The target was a pyridoxamine 5'-phosphate oxidase family protein from Actinomycetota.

Target sequence: MSIAVELSDLPDTLAPYPWGYLVTVGPDLRAHVLAVPTRFLGGTFLFEAGRSTRANAAARPEVTLVFPPIEPHGYSLLVDGSAVVHDAHIEVRPSTAVLHRPAITASE

Starting nanobody (VHH) sequence: QLQLVESGGGLVQAGGSLRLSCTASGSTYSMGWFRQGPGKEREFVAVIFGEGGTKYYVDSVKGRFTISRDNAKNTLYLQMNSLKSEDTAVYYCAATISPNPWKQYWGKGTRVTVSS

Here is the predicted structure of the unmutated complex.
Amino acid sequence: MSIAVELSDLPDTLAPYPWGYLVTVGPDLRAHVLAVPTRFLGGTFLFEAGRSTRANAAARPEVTLVFPPIEPHGYSLLVDGSAVVHDAHIEVRPSTAVLHRPAITASE
Amino acid sequence: QLQLVESGGGLVQAGGSLRLSCTASGSTYSMGWFRQGPGKEREFVAVIFGEGGTKYYVDSVKGRFTISRDNAKNTLYLQMNSLKSEDTAVYYCAATISPNPWKQYWGKGTRVTVSS
């Protein structure tokens, strides 16, 4: 199940997510995944990123952040957004956010 | 309820300098400067994240602007050197507080006008 998260609620929703993964798409259409600390201020995310991640985001600015739960049966937070590439970092401006159901369900 | 008050804006000639200040009513976690130019959307200028004190700058101000903070005074600064007409904007302070380090508070802004 996915639960929509309003962007105005994103700051509160981010509280239990200390890190995530920035997903960009290369010219071969393969996902490139970068682990990032959660850094959000002013309605935007900011991450240091290397040459390949910056090149991918410059060419295809539609990107996704995946914030995994700390607990195995927790929800993941998925954020779609648009990248703005800077000299040594990437700004990601969110457009949509959802809480995605756990991959591992709690057993009896 | 955090309150943020910016100051230090004004009219300055191109090539000049200004120092913006933002005083918070209490301790803050992350702080930053954003700006909105005439007819433009608000944009990121410079931020200091609470964890590790990591700083980020938008490319157009790198090397010209310096962000800093004085935690004892709950004050954020932006030293703006080599000002250009493109820097003309209302500058807004933003901050977060613990325990929710992503809930954002905004000041009302201070106007900076750079003339030739």

All structures and effects on binding described here were computational predictions rather than measurements.

## Candidate 1

F49Y was predicted to be severely damaging relative to the starting design. Binder Phe49 had packed against target Arg39, Phe40, Leu41 and Leu46, a largely hydrophobic patch of strand residues. With tyrosine, the nanobody could not be placed reliably, suggesting that the patch had no room or polar partner for the added hydroxyl.

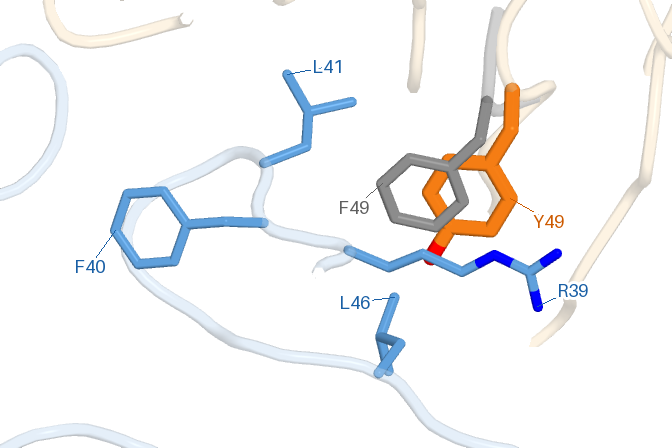
F49Y overlaid on the earlier pose, with the old side chain gray, the new one orange, and target Arg39, Phe40, Leu41 and Leu46 blue. In every panel, a dashed line is a polar contact in that particular model; the discussion ignores those that don't recur across predictions.

## Candidate 2

F49A was far inferior to the starting design by the score, and gave no dependable model of the complex. A methyl group probably could not fill the space that the phenyl ring had occupied against target Leu41 and Leu46.

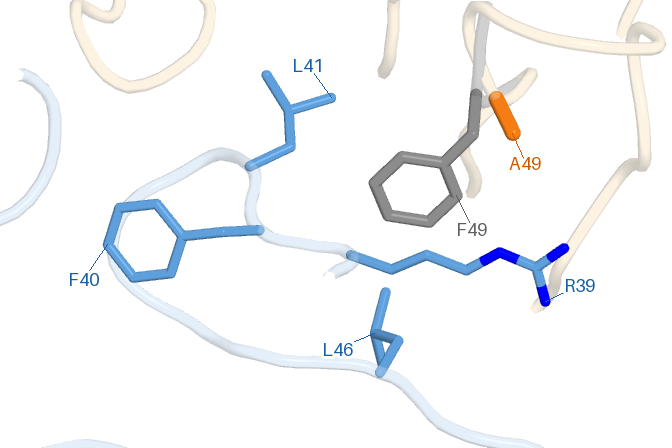
F49A superimposed on the earlier pose, beside target Arg39, Phe40, Leu41 and Leu46.

## Candidate 3

S30W+F49D+W102Y+Q104L was predicted to be highly deleterious. Besides Phe49, it replaced binder Trp102, which had lain against target Pro11, Leu14 and Thr38 to Phe40, and binder Gln104, which had hydrogen-bonded to the backbone of target Gly42 and Gly43. Binder Ser30 had only grazed target Leu41. No reliable pose emerged, and the four effects could not be separated.

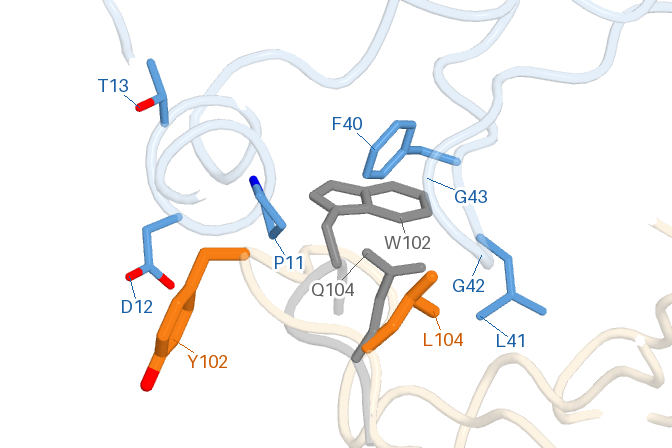
W102Y and Q104L overlaid on the earlier pose, near target Pro11, Asp12 and Phe40 to Gly43.

## Candidate 4

F49D alone was also predicted to be severely damaging. The binding mode was again uncertain, plausibly because burying a carboxylate against leucines is costly. This mutation could by itself have accounted for the previous result, and the starting design remained the best so far.

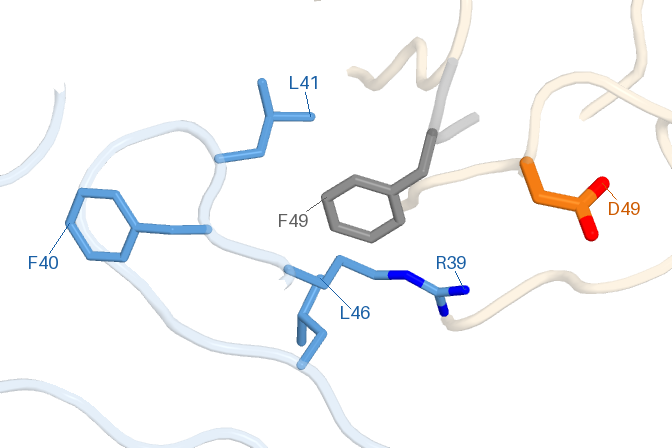
F49D with target Arg39, Phe40, Leu41 and Leu46.

## Candidate 5

N100R was predicted to be advantageous and was carried forward. Binder Asn100 had hydrogen-bonded to target Asp12, whereas Arg100 rested against target Ala15 and Pro18. Binder Gln104 also gained contact with target Phe40. Arginine formed no salt bridge, so the benefit may have come from its long aliphatic stem reaching a nonpolar surface.

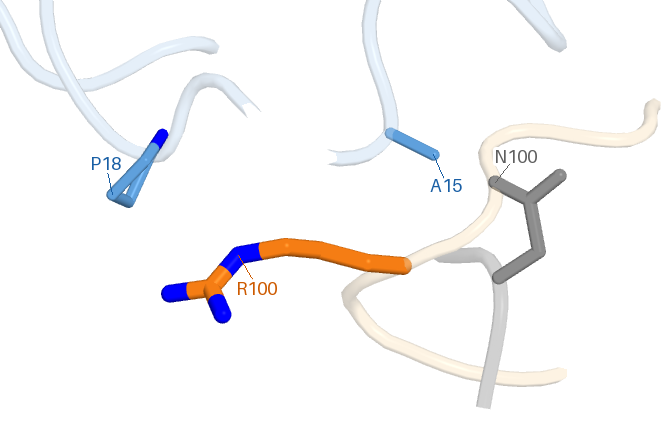
N100R beside target Ala15 and Pro18, with the old binder laid onto the new pose.

## Candidate 6

Against the N100R design, Y56M+R100Y+W102I+Q104Y was far inferior by the score. It removed the hydrogen bond from binder Tyr56 to target Arg39, along with that ring's packing against target Leu46, Glu48 and His89. Binder Arg100 and Gln104 had also been engaged, although Trp102 made only marginal contact in that design. Without a trustworthy pose, no single mutation could be blamed.

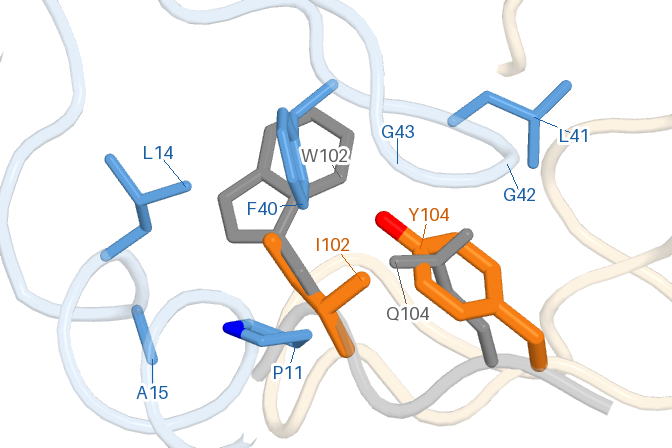
Q104Y and W102I near target Pro11, Leu14, Ala15 and Phe40 to Gly43.

## Candidate 7

K55I+P101S+W102Y+Q104A was predicted to be strongly deleterious, and its placement on the target was unresolved. Binder Lys55, Pro101 and Trp102 had made little or no contact, while Gln104 had met target Pro11, Phe40 and Leu41 and hydrogen-bonded to the Gly42 backbone. Losing these interactions was a plausible cause, but Q104A was not tested alone.

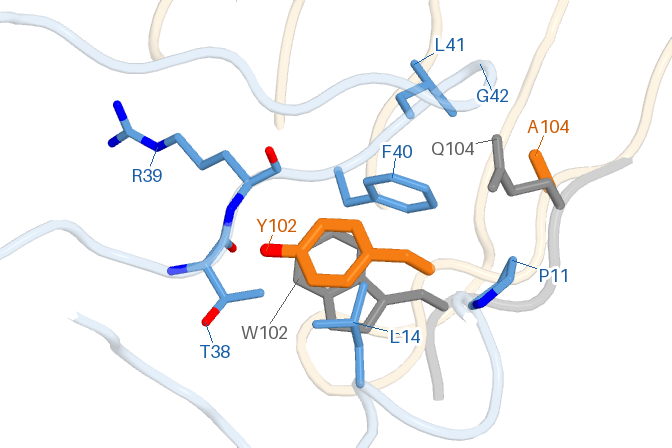
W102Y and Q104A overlaid on the earlier pose, with target Pro11, Leu14 and Thr38 to Gly42.

## Candidate 8

By the score, R100S was inferior to the best design so far. Serine kept contact with target Ala15 but no longer reached Pro18, and a new backbone hydrogen bond between binder Trp102 and target Pro11 did not compensate. This supported the inference that side-chain length mattered at binder position 100.

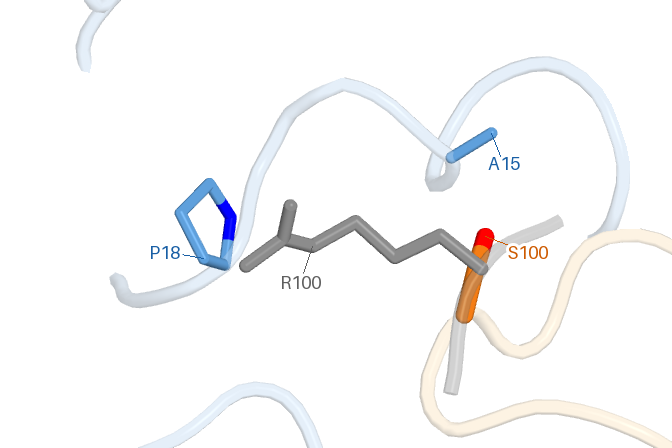
R100S beside target Ala15 and Pro18.

## Candidate 9

W102Y was predicted to be neutral and was not retained. Binder Trp102 had only brushed target Pro11 and Ala15, and tyrosine lay against target Asp12 instead. In this background, neither ring appeared to offer an advantage over the other.

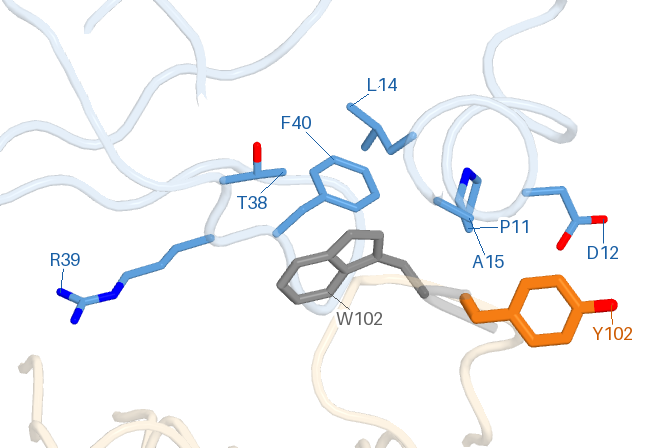
W102Y among target Pro11, Asp12, Leu14, Ala15 and Thr38 to Phe40.

## Candidate 10

S30D+E51D+W102Y+Q104S was predicted to be highly beneficial and became the best design so far. Binder Tyr102 now packed against target Pro11, Leu14, Ala15, Thr38 and Phe40, and formed a backbone-to-backbone hydrogen bond with Pro11. Binder Ser104 gave up glutamine's packing but kept the hydrogen bond to target Gly42. Binder Asp51 preserved the salt bridge to target Arg39, and binder Asp30 gained contact with target Leu41.

Elsewhere, binder Phe34, Thr54 and Asp59 gained packing against target Thr44, Arg39 and Asp87, respectively, while binder Phe49 lost target Leu41 and binder Arg100 lost target Pro18. Since W102Y alone had been neutral, the gain apparently required at least one of the other mutations. The smaller residue at 104 may have freed room for tyrosine near target Pro11 and Phe40, but no candidate isolated that pair.

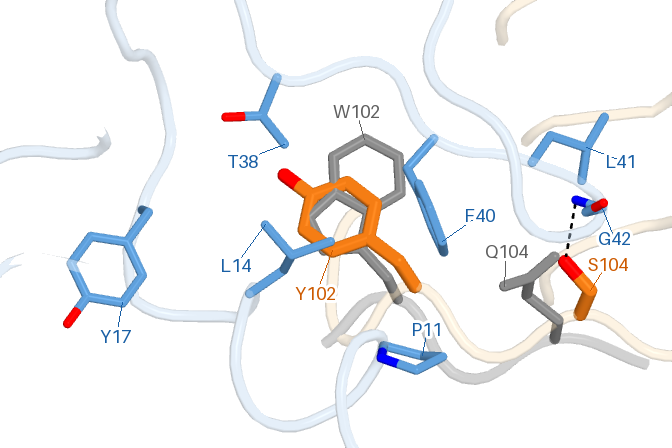
W102Y and Q104S with target Pro11, Leu14, Thr38 and Phe40 to Gly42.

## Candidate 11

M31W+D51Y+Y56H+Y102W was inferior to candidate 10 by the score. Binder Tyr51 could not maintain the salt bridge to target Arg39, and binder His56 hydrogen-bonded to target Glu48 instead of Arg39, also losing Leu46 and Phe47. Binder Trp102 lacked tyrosine's contacts with target Pro11 and Ala15, while binder residue 31 stayed peripheral. Weaker polar pairing around target Arg39 probably contributed.

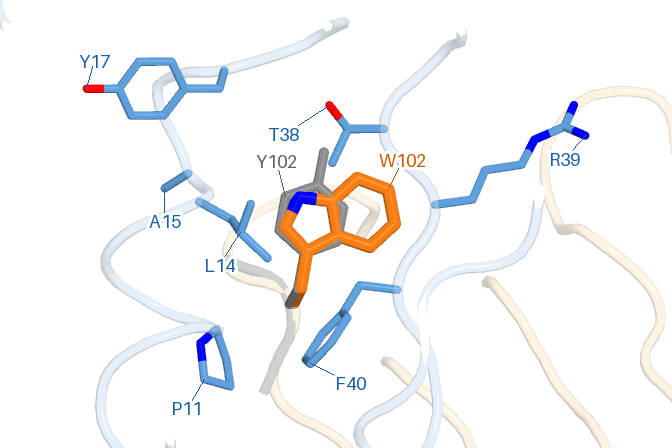
Y102W near target Pro11, Leu14, Ala15 and Thr38 to Phe40.

## Candidate 12

F49L+T54Y+Y56T+Y102W was predicted to be very damaging. Binder Leu49 no longer reached target Leu46, and binder Tyr54 made no steady contact where threonine had met target Arg39. Binder Thr56 hydrogen-bonded to target His89 in place of Arg39, and binder Trp102 lost the target helix at Pro11, Leu14 and Ala15. A new salt bridge from binder Asp30 to target Arg39 evidently did not offset these combined losses.

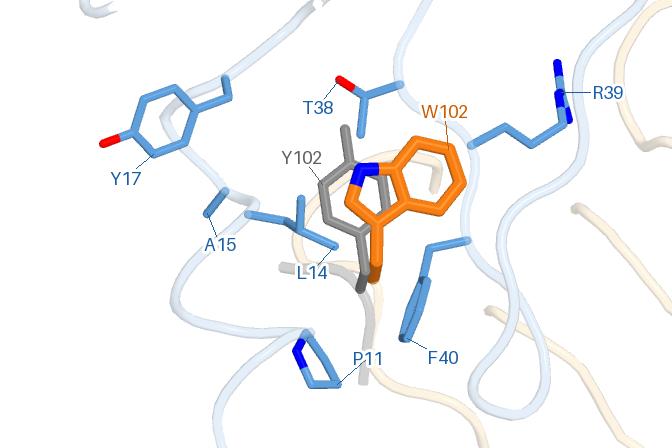
Y102W with target Pro11, Leu14, Ala15, Tyr17 and Thr38 to Phe40.

## Candidate 13

The combination F49Y+Y56F+A95S+Y102D was far inferior by the score. Binder Asp102 gave up the aromatic packing and placed a negative charge near target Asp12, a likely source of repulsion. Binder Phe56 lacked the hydroxyl needed to bond to target Arg39, and binder Tyr49 lost target Leu46. Binder residue 95 remained marginal. Because F49Y had already been damaging alone in the starting design, the charge clash could not be assumed to explain everything.

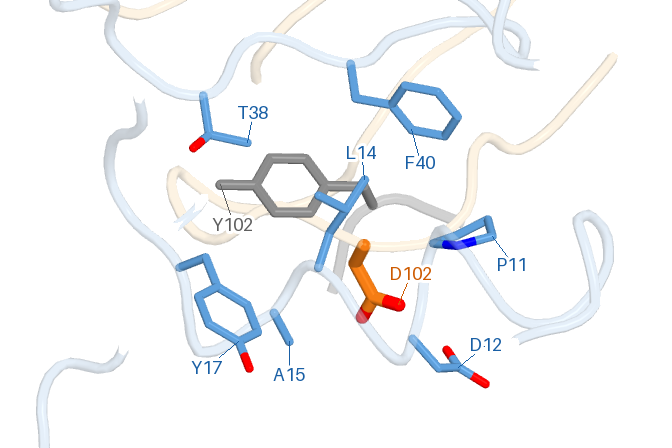
Y102D near target Pro11, Asp12, Leu14, Ala15, Thr38 and Phe40.

## Candidate 14

A95V+P101L+Y102M+K103W was predicted to be severely deleterious and yielded no credible complex. Of the replaced binder residues, only Tyr102 had made substantial contact. Loss of its ring was one possible cause, and added bulk at the other three positions was another.

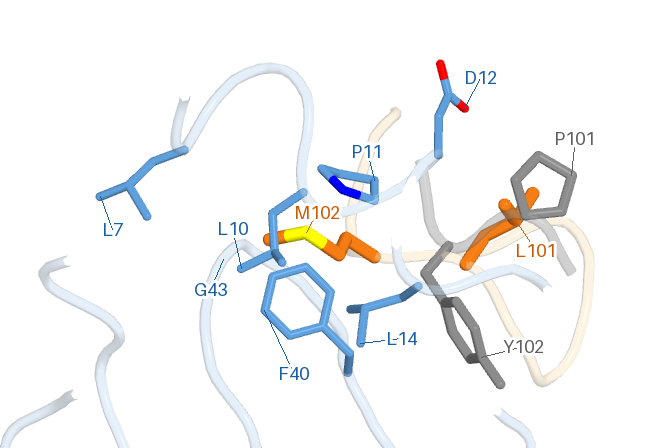
Y102M and P101L superimposed on the earlier pose, near target Leu7, Leu10, Pro11, Asp12, Leu14 and Phe40.

## Candidate 15

P101D was superior to candidate 10 by the score and was carried forward. Binder Pro101 had only skirted target Pro11, Asp12 and Ala15, and aspartate made no persistent contact. Binder Arg100 regained target Pro18, while binder Tyr102 lost its backbone hydrogen bond to target Pro11. Direct contacts did not explain the gain, although removing proline may have let the loop settle differently.

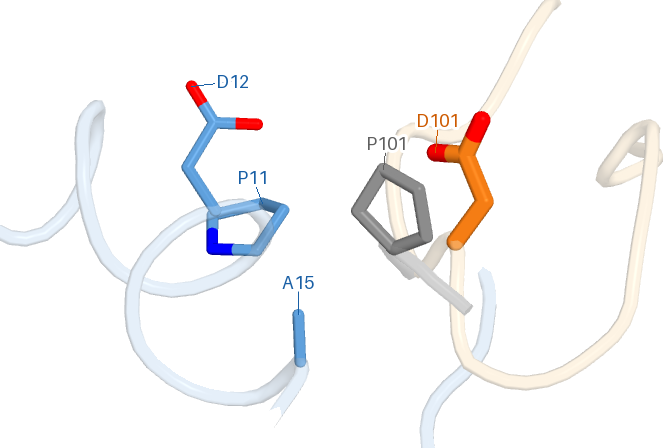
P101D with target Pro11, Asp12 and Ala15.

## Candidate 16

Y102H was predicted to be tolerated, without improving on the best design so far, and was not kept. Histidine retained target Pro11 and Leu14 but lost Ala15, Thr38 and Phe40, and binder Asp101 approached the like-charged target Asp12. The contacts did not explain why this cost so little, though a ring against the helix may have been sufficient.

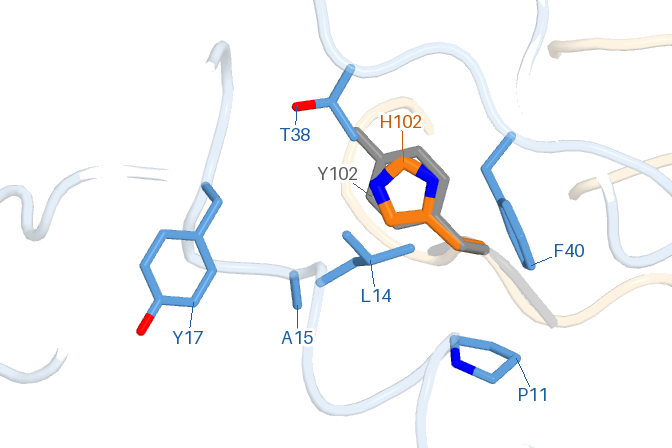
Y102H among target Pro11, Leu14, Ala15, Tyr17, Thr38 and Phe40.

## Final design and target preferences

The best design overall was candidate 15, which carried S30D+E51D+N100R+P101D+W102Y+Q104S. It was far superior to the starting design by the score, and its interface was predicted with confidence.

Final sequence: QLQLVESGGGLVQAGGSLRLSCTASGSTYDMGWFRQGPGKEREFVAVIFGDGGTKYYVDSVKGRFTISRDNAKNTLYLQMNSLKSEDTAVYYCAATISPRDYKSYWGKGTRVTVSS

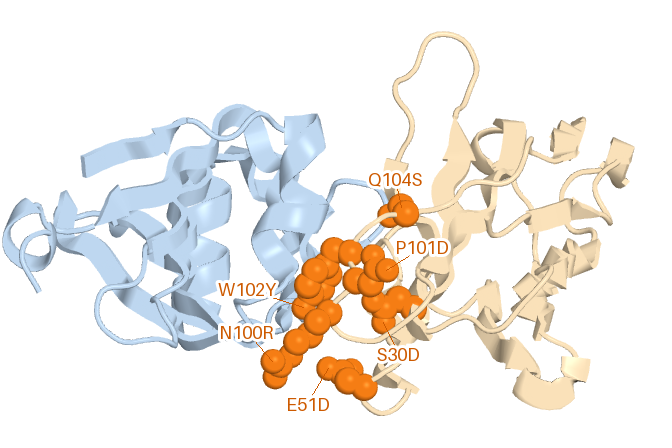
The whole final complex, with the target pale blue, the binder pale orange and side chains differing from the start as orange spheres.

The predictions favored hydrophobic coverage of target Leu41 and Leu46, supplied chiefly by binder Phe34, Phe44, Val47 and Phe49. Of these, only position 49 was varied, and phenylalanine was clearly preferred. Target Arg39 was best served by an acidic residue at binder position 51 and hydrogen bonds from binder Thr54 and Tyr56, although that evidence came from combined mutations. Binder Val58, Asp59 and Lys62, never varied, engaged the target loop at His86 and Asp87.

In the binder's 100 to 104 loop, the predictions favored a long arginine at 100 reaching toward target Pro18, aspartate over proline at 101, and tyrosine or histidine at 102 against target Pro11 and Leu14. The best designs paired these with a small hydrogen-bond donor at 104 for the backbone of target Gly42. The predictions argued against shrinking, hydroxylating or charging binder Phe49 and, less conclusively, against stripping target Arg39 of its polar partners or placing an acid at binder position 102 beside target Asp12.